The target is the uncharacterized FAD-binding protein C1783.01 from Schizosaccharomyces pombe.

Target sequence: YGIFAAPILDVRVLTNPGAVKRTYNLCLDISKYPLLEGKDWKIGGSFGIMPPNSDAEVLHLAHLLKIPQHELYVTKVLRTNGGRWPTIWGEDKPRCLYTSLYHIFKWCSDFISKPPTKSLIRLLAEHTLNPVEKSVLLALSDFRQDESYCRICTQSCVTLPDILEAFPSCHPPVDHLISALPQLMPRWYSISNDPSLANKRLEMAFTVQEYHSPNGQSRTGICTGFLEDLALAFLKARHDGSLANKKFTVPMFRGVQQNPFAK

Starting antibody Fv, with heavy (HC) and light (LC) chains each numbered sequentially: VH: EVQLVQSGAEVKKPGESLRISCKGSGYSFTDYWMHWVRQAPGQGLEWMGIIYPGDSDTGYNQKFKGRVTISADKSISTAYLQWSSLKASDTAMYYCARLGRDALRNSYPFDYWGQGTLVTVSS VL: AIQLTQSPSSLSASVGDRVTITCSATSSVRWMHWYLQKPGQSPQLLIYDASNRATGVPDRFSGSGSGTDFTLKISRVEAEDVGVYYCQQYTSYPLTFGQGTKVEIK

A model of the two together, with the target as the first chain:
Amino acid sequence: YGIFAAPILDVRVLTNPGAVKRTYNLCLDISKYPLLEGKDWKIGGSFGIMPPNSDAEVLHLAHLLKIPQHELYVTKVLRTNGGRWPTIWGEDKPRCLYTSLYHIFKWCSDFISKPPTKSLIRLLAEHTLNPVEKSVLLALSDFRQDESYCRICTQSCVTLPDILEAFPSCHPPVDHLISALPQLMPRWYSISNDPSLANKRLEMAFTVQEYHSPNGQSRTGICTGFLEDLALAFLKARHDGSLANKKFTVPMFRGVQQNPFAK
Amino acid sequence: EVQLVQSGAEVKKPGESLRISCKGSGYSFTDYWMHWVRQAPGQGLEWMGIIYPGDSDTGYNQKFKGRVTISADKSISTAYLQWSSLKASDTAMYYCARLGRDALRNSYPFDYWGQGTLVTVSS
Amino acid sequence: AIQLTQSPSSLSASVGDRVTITCSATSSVRWMHWYLQKPGQSPQLLIYDASNRATGVPDRFSGSGSGTDFTLKISRVEAEDVGVYYCQQYTSYPLTFGQGTKVEIK
Repeated sequence: YGIFAAPILDVRVLTNPGAVKRTYNLCLDISKYPLLEGKDWKIGGSFGIMPPNSDAEVLHLAHLLKIPQHELYVTKVLRTNGGRWPTIWGEDKPRCLYTSLYHIFKWCSDFISKPPTKSLIRLLAEHTLNPVEKSVLLALSDFRQDESYCRICTQSCVTLPDILEAFPSCHPPVDHLISALPQLMPRWYSISNDPSLANKRLEMAFTVQEYHSPNGQSRTGICTGFLEDLALAFLKARHDGSLANKKFTVPMFRGVQQNPFAK
Repeated sequence: EVQLVQSGAEVKKPGESLRISCKGSGYSFTDYWMHWVRQAPGQGLEWMGIIYPGDSDTGYNQKFKGRVTISADKSISTAYLQWSSLKASDTAMYYCARLGRDALRNSYPFDYWGQGTLVTVSS
Repeated sequence: AIQLTQSPSSLSASVGDRVTITCSATSSVRWMHWYLQKPGQSPQLLIYDASNRATGVPDRFSGSGSGTDFTLKISRVEAEDVGVYYCQQYTSYPLTFGQGTKVEIK
């Protein structure tokens, strides 16, 4: 299945002002979603959303990597090794991709929701000029022990941008950094209605996932933060009377009735 | 056309200061790392350090740290290599070299080099 | 630091000869580049990322290898190919070059 850009028809705030958590209901127009014959939409079923990284996070990473903003959008040729990157489901064949660094960081690379792997940290260490900084990164990447890695990277919710900021003498080759980053994966949500009975409208609820960066700054999860940004923009446009001039879409796909990885 | 034009040859005595220059033209000077490479007489190439002229982010090979200063003036598209106190062992040819950004994917070669500045330090 | 050792250190060739230059690294290298420094000139890029010819480089030049062992070949050497050839790694700071291979034409 391809990714479908589902228009947002309505947004409801489900939590009261001042609640600890923020929860929203989205109503999506799936009338143009291409269904396979025999596939039902059912209450309690699931579907996937492909969340992009925010433009702010993409531009911040590009700045840390010394990528000029105009070069971020230039089409490049990237060869995959097959079965990995960048795909939703993994490809088993090598191919050339004609894409930009912006598209890769925006839609394909997970540099926010997961701490960098030890393999990625080793690449960073090898491209770090300051010997003190390099020795710290080498210790974090040491496969013989996990104590430093778990305490610093995993438990503190460290991201790739956090490491690049903390280790300013680290200047990795961008192309190899891209190949070492995990793929952005879909997030799965429950359908809260029966769209076959509701004029091809799909309803879902989500709660914003919050955490704190190593310096104490509040952060949101990639998908729920993306959905909240859309929800708030929709509500503002509705309040301002500008909905007709704007498009609010969620990139989604249906949970597969048939196994998409069948050989 | 990308060009890196270096300052002329220098003859100095030990203990003197010196600043040599590398002017980049034909490209966005602030968008590329500039490296310095030395070649002692009859010897091979030795990497000295880097600068990103856009923000003056600078790094050194530990062998040269504290011996030289790398800087840039982005308003005139010029990088500099500077000694506060030259030694006879600083006699060498000095090249600036631009780091390529994307020669067909994942290459980070020195794609353009200056013509070199010969520095001779003798008593 | 990754040390690079080239072989041979020097050679003499006749026009039309096949020339092979090797570069061995003390640890695995992901990004290996080759430069030619002609007499009295600055280095110039010849091969990048082990096997890709730089713009304007004749197809008689080819590169290969991975891991710790890399090779530069000149299929039919010409008089203009005289100079010192250097391999260079960009895998780990500090960046390092091989000691050079001097090629002379008889």

All structures and binding effects here are model predictions, and experiments might show otherwise.

## Variant 1: HC Y52D

Is HC Y52D, in CDR-H2, an upgrade?

Result: No, a severe predicted downgrade. The tyrosine lies against target K66 and hydrogen-bonds to its backbone, whereas the aspartate variant has no reliable pose. A negative charge might seem to suit lysine, but aspartate probably lacks the ring's reach and packing surface. The start remains the working design.

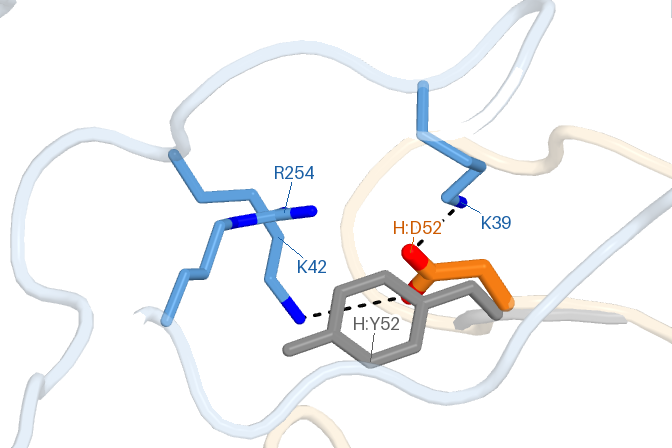
HC Y52D with the old binder overlaid on the new pose: old side chain gray, new one orange, and target K39, K42 and R254 blue. In every panel, a dashed line is a polar contact in that particular model; only those that persist from model to model count as bonds in the text.

## Variant 2: HC R101W and LC T91L

If HC R101W in CDR-H3 and LC T91L in CDR-L3 were made, would you predict a stronger or weaker binder?

Result: Much weaker, by prediction, so neither is kept. HC R101 and LC T91 originally form backbone-mediated hydrogen bonds with target K66 and H127, respectively. With bulkier hydrophobic replacements the antibody cannot be placed confidently, and either mutation could be responsible.

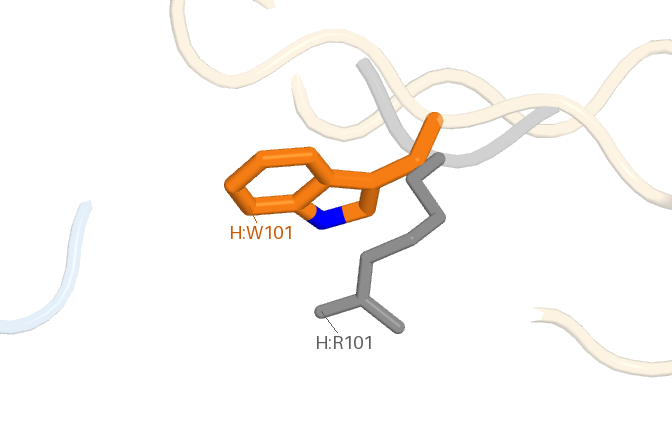
HC R101W, old binder overlaid on the new pose, with no target residue near enough to draw.

## Variant 3: HC L104F and LC T91S

If we introduced HC L104F in CDR-H3 and LC T91S in CDR-L3, should we expect the binder to improve?

Result: Yes, improvement is expected. HC L104 has no consistent partner, but phenylalanine settles against target K76, L78, T99, S100 and L101, plausibly because a broad ring covers this patch better. LC S91 keeps the backbone hydrogen bond to target H127, and neighboring LC S92 gains a bond to target E126. Either mutation may contribute, and both enter the working design.

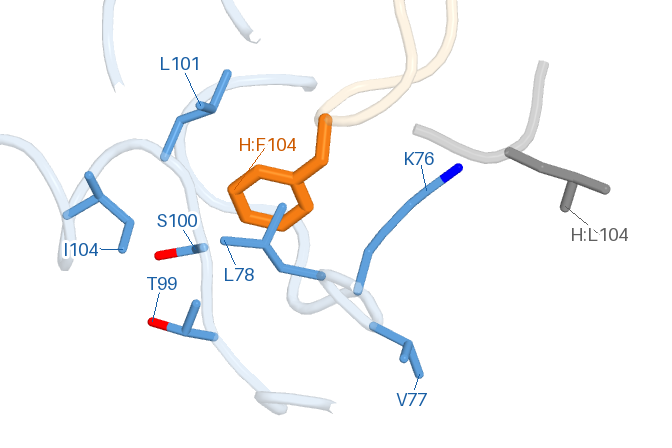
HC L104F, old binder overlaid on the new pose, beside target K76, L78, T99, S100 and L101.

## Variant 4: HC A103F

Is HC A103F, in CDR-H3, an upgrade?

Result: No, a large predicted downgrade. Alanine only grazes target L101, which might suggest room to grow, yet phenylalanine leaves the binding pose uncertain. The contacts do not reveal why, and alanine stays.

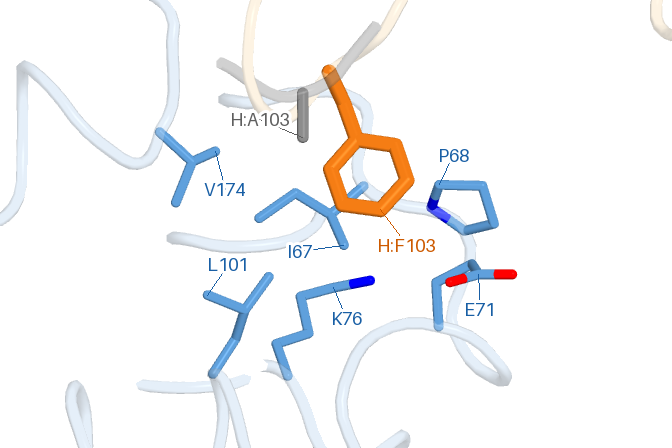
HC A103F, old binder overlaid on the new pose, near target I67, E71, L101 and V174.

## Variant 5: HC A103K

If HC A103K were made instead, would you predict a stronger or weaker binder?

Result: Far weaker in the model, and it is set aside. Alanine's faint contact with target L101 gives way to a complex with no dependable arrangement. Placing a charge beside that leucine may be costly.

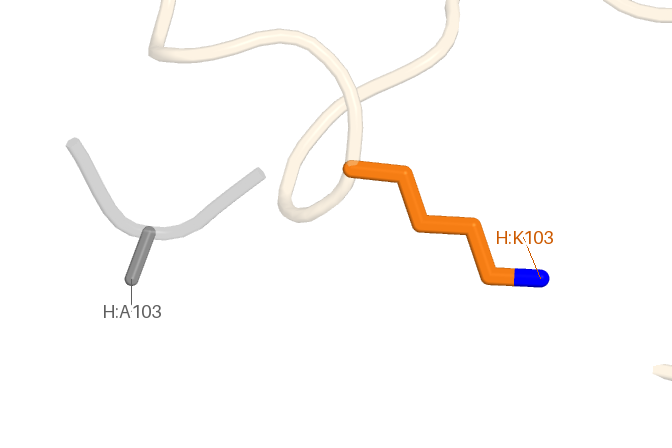
HC A103K, old binder overlaid on the new pose, with no target residue within drawing range.

## Variant 6: HC F104A and LC S91T

If we introduced HC F104A and the reversion LC S91T, should we expect the binder to improve?

Result: No, expect a steep decline, and neither is kept. HC F104 covers the patch around target L78 and LC S91 bonds to target H127, but the variant yields no trustworthy pose. Losing the ring is the likelier cause, since the start accommodates LC T91, though the two mutations are not tested separately.

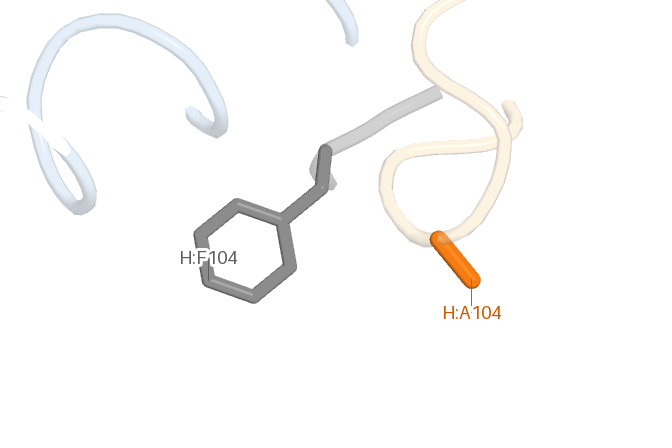
HC F104A, old binder overlaid on the new pose, with no target residue close enough to show.

## Variant 7: HC A103Y

Is HC A103Y an upgrade?

Result: Yes, a predicted upgrade, and it joins the working design. Where alanine merely brushes target L101, tyrosine nestles against target I67, L101 and V174. This hydrophobic packing apparently outweighs the loss of the HC R101 hydrogen bond to the target K66 backbone.

A ring alone cannot be the explanation, because phenylalanine fares so badly. The hydroxyl may suit a partly exposed site, but the contacts do not establish that.

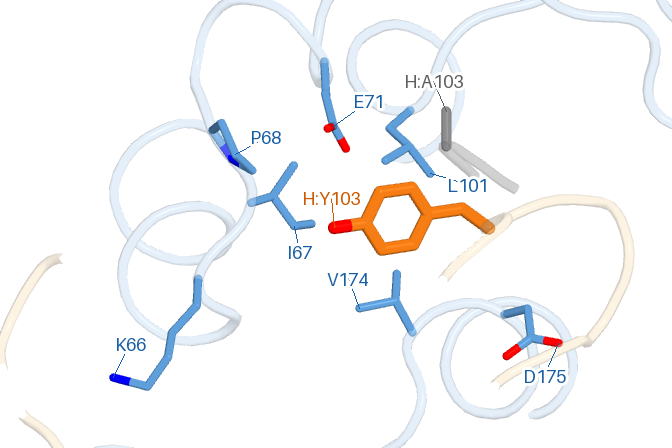
HC A103Y among target I67, P68, E71, L101 and V174.

## Variant 8: HC D57Q

If HC D57Q were made in CDR-H2, would you predict a stronger or weaker binder?

Result: Much weaker, as modelled, so aspartate stays. Glutamine hydrogen-bonds to target K66, H171 and the P168 backbone, but gives up aspartate's salt bridge to that lysine. HC Y52 also loses its bond to target K66, HC R101 its salt bridge to target E71, and HC N106 its bond to target D175. New contacts from HC Y103 and F104 do not compensate, suggesting that the charge pair helps organize the wider interface.

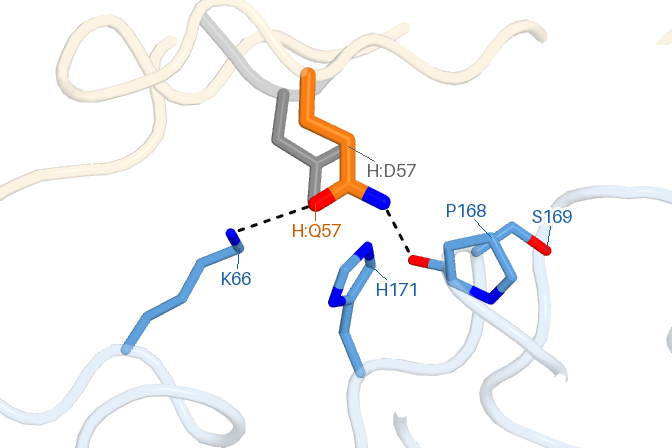
HC D57Q with target K66, P168, S169 and H171.

## Variant 9: HC Y108V

If we introduced HC Y108V in CDR-H3, should we expect the binder to improve?

Result: No, expect no meaningful change. Tyrosine rests on target P173 and bonds to the target V174 backbone, while valine instead meets target D175 through packing and a backbone hydrogen bond. Elsewhere, HC F104 gains packing as HC R101 loses its salt bridge and HC N106 lets go of target D175. The trades seem to cancel, and tyrosine is retained.

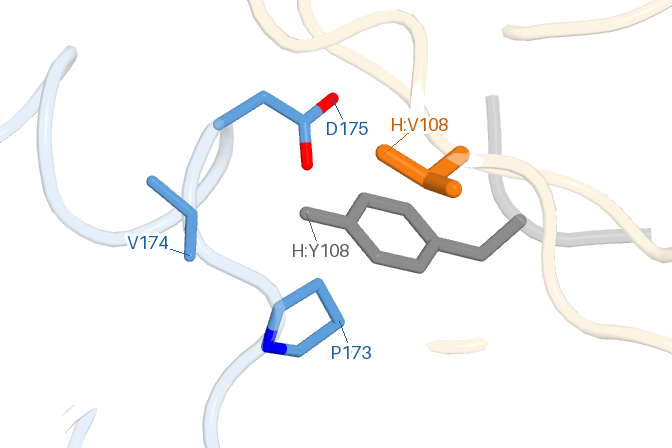
HC Y108V beside target P173, V174 and D175.

## Variant 10: HC N106S

Is HC N106S, in CDR-H3, an upgrade?

Result: Yes, a slight predicted upgrade, carried into the working design. Both residues make a backbone hydrogen bond to target D175, but serine replaces asparagine's packing there with a side-chain hydrogen bond. Its short, hydroxyl-bearing side chain appears well placed for the carboxylate.

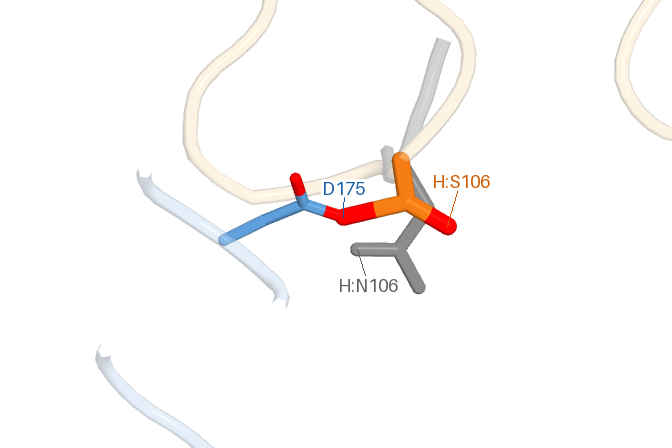
HC N106S next to target D175.

## Variant 11: LC W31F

If LC W31F were made in CDR-L1, would you predict a stronger or weaker binder?

Result: Neither; predicted binding is comparable to before. Phenylalanine preserves the packing against target P173 and H176 and also reaches target D175. LC R30 gains a salt bridge to target E126, while LC Y90 loses its bond to target H127. The smaller ring seems sufficient but brings no net benefit, so tryptophan stays.

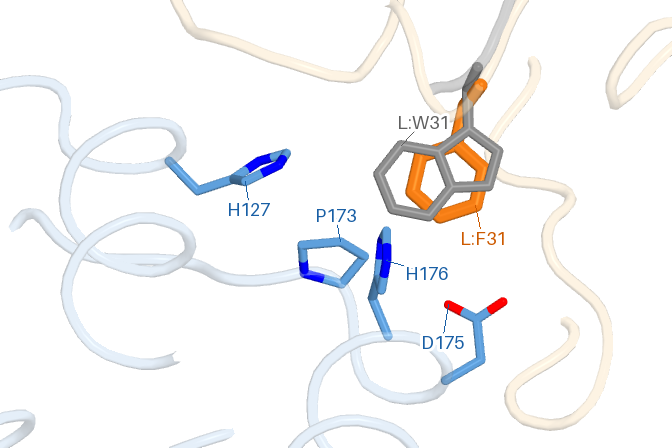
LC W31F with target H127, P173, D175 and H176.

## Variant 12: LC Y90T

If we introduced LC Y90T in CDR-L3, should we expect the binder to improve?

Result: No, expect much the same. The backbone hydrogen bond to target H127 survives, presumably because it does not need the ring. HC Y103 gains contacts around target K66, P68 and E71, while HC S106 and Y108 lose some along target P173 to D175. The working design is unchanged.

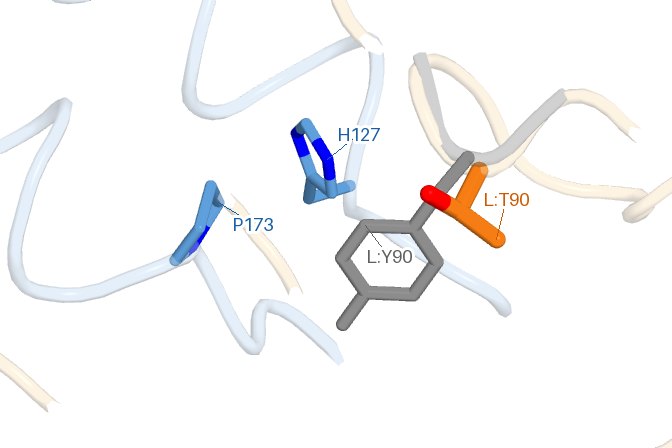
LC Y90T near target H127 and P173.

## Variant 13: HC F104I

Is HC F104I an upgrade?

Result: No, a predicted downgrade, so phenylalanine remains. Its ring spans target K76, L78, T99, S100, L101 and I104, whereas isoleucine reaches only target K76 and V77. Among other shifts, HC Y52 loses its bond to target K66. This single mutation suggests that hydrophobicity is not enough here without the ring's breadth.

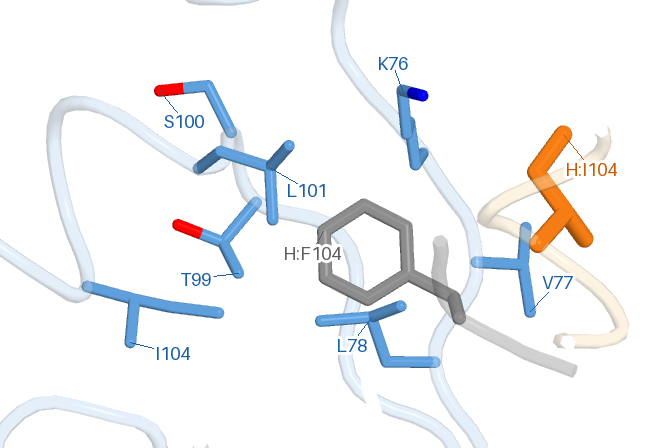
HC F104I among target K76, V77, L78, T99, L101 and I104.

## Variant 14: LC W31V

If LC W31V were made, would you predict a stronger or weaker binder?

Result: Neither; modelled binding is comparable, and the mutation is not adopted. Valine keeps contact with target H176 but not P173. HC S107 gains hydrogen bonds to target D175 and H176, perhaps offsetting those lost by HC S106 and LC Y90. This position apparently does not require an aromatic residue.

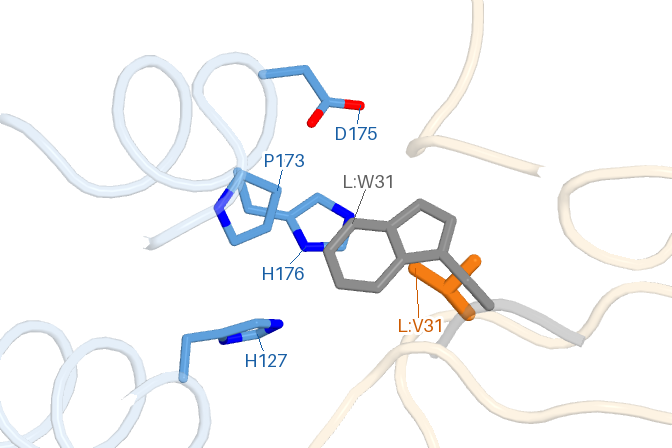
LC W31V with target H127, P173, D175 and H176.

## What the target wants

The best design is variant 10, carrying HC A103Y, HC L104F, HC N106S and LC T91S. It is predicted to be far better than the start, with a confidently modelled interface.

Final sequence: VH: EVQLVQSGAEVKKPGESLRISCKGSGYSFTDYWMHWVRQAPGQGLEWMGIIYPGDSDTGYNQKFKGRVTISADKSISTAYLQWSSLKASDTAMYYCARLGRDYFRSSYPFDYWGQGTLVTVSS VL: AIQLTQSPSSLSASVGDRVTITCSATSSVRWMHWYLQKPGQSPQLLIYDASNRATGVPDRFSGSGSGTDFTLKISRVEAEDVGVYYCQQYSSYPLTFGQGTKVEIK

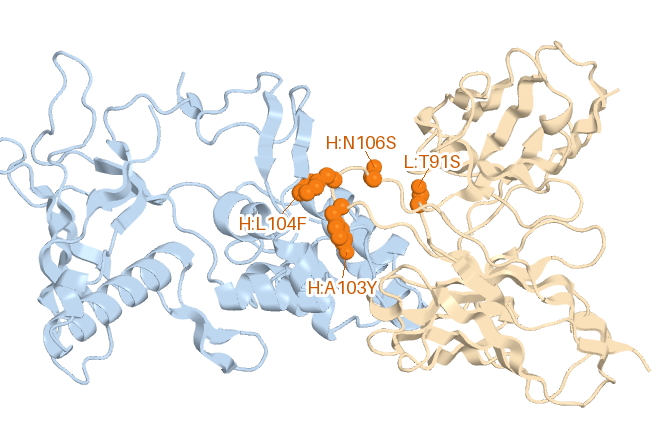
The whole final complex, with the target pale blue, the binder pale orange and side chains that differ from the start as orange spheres.

The predictions favor aromatic packing from CDR-H3: phenylalanine at HC 104 across the patch around target L78 and L101, and specifically tyrosine at HC 103 against target I67, L101 and V174. They also favor surrounding target K66 with the HC Y52 ring and a negative charge at HC 57, alongside the untested HC W33 and D55. A small hydrogen-bond donor at HC 106 adds a little at target D175.

CDR-L3 holds target E126 and H127 largely through backbone bonds. LC 31, LC 90 and HC 108 each tolerate the smaller residues tried, without benefit.

The predictions disfavor aspartate at HC 52, glutamine at HC 57, phenylalanine or lysine at HC 103, smaller aliphatic residues at HC 104, and the pairing of HC R101W with LC T91L.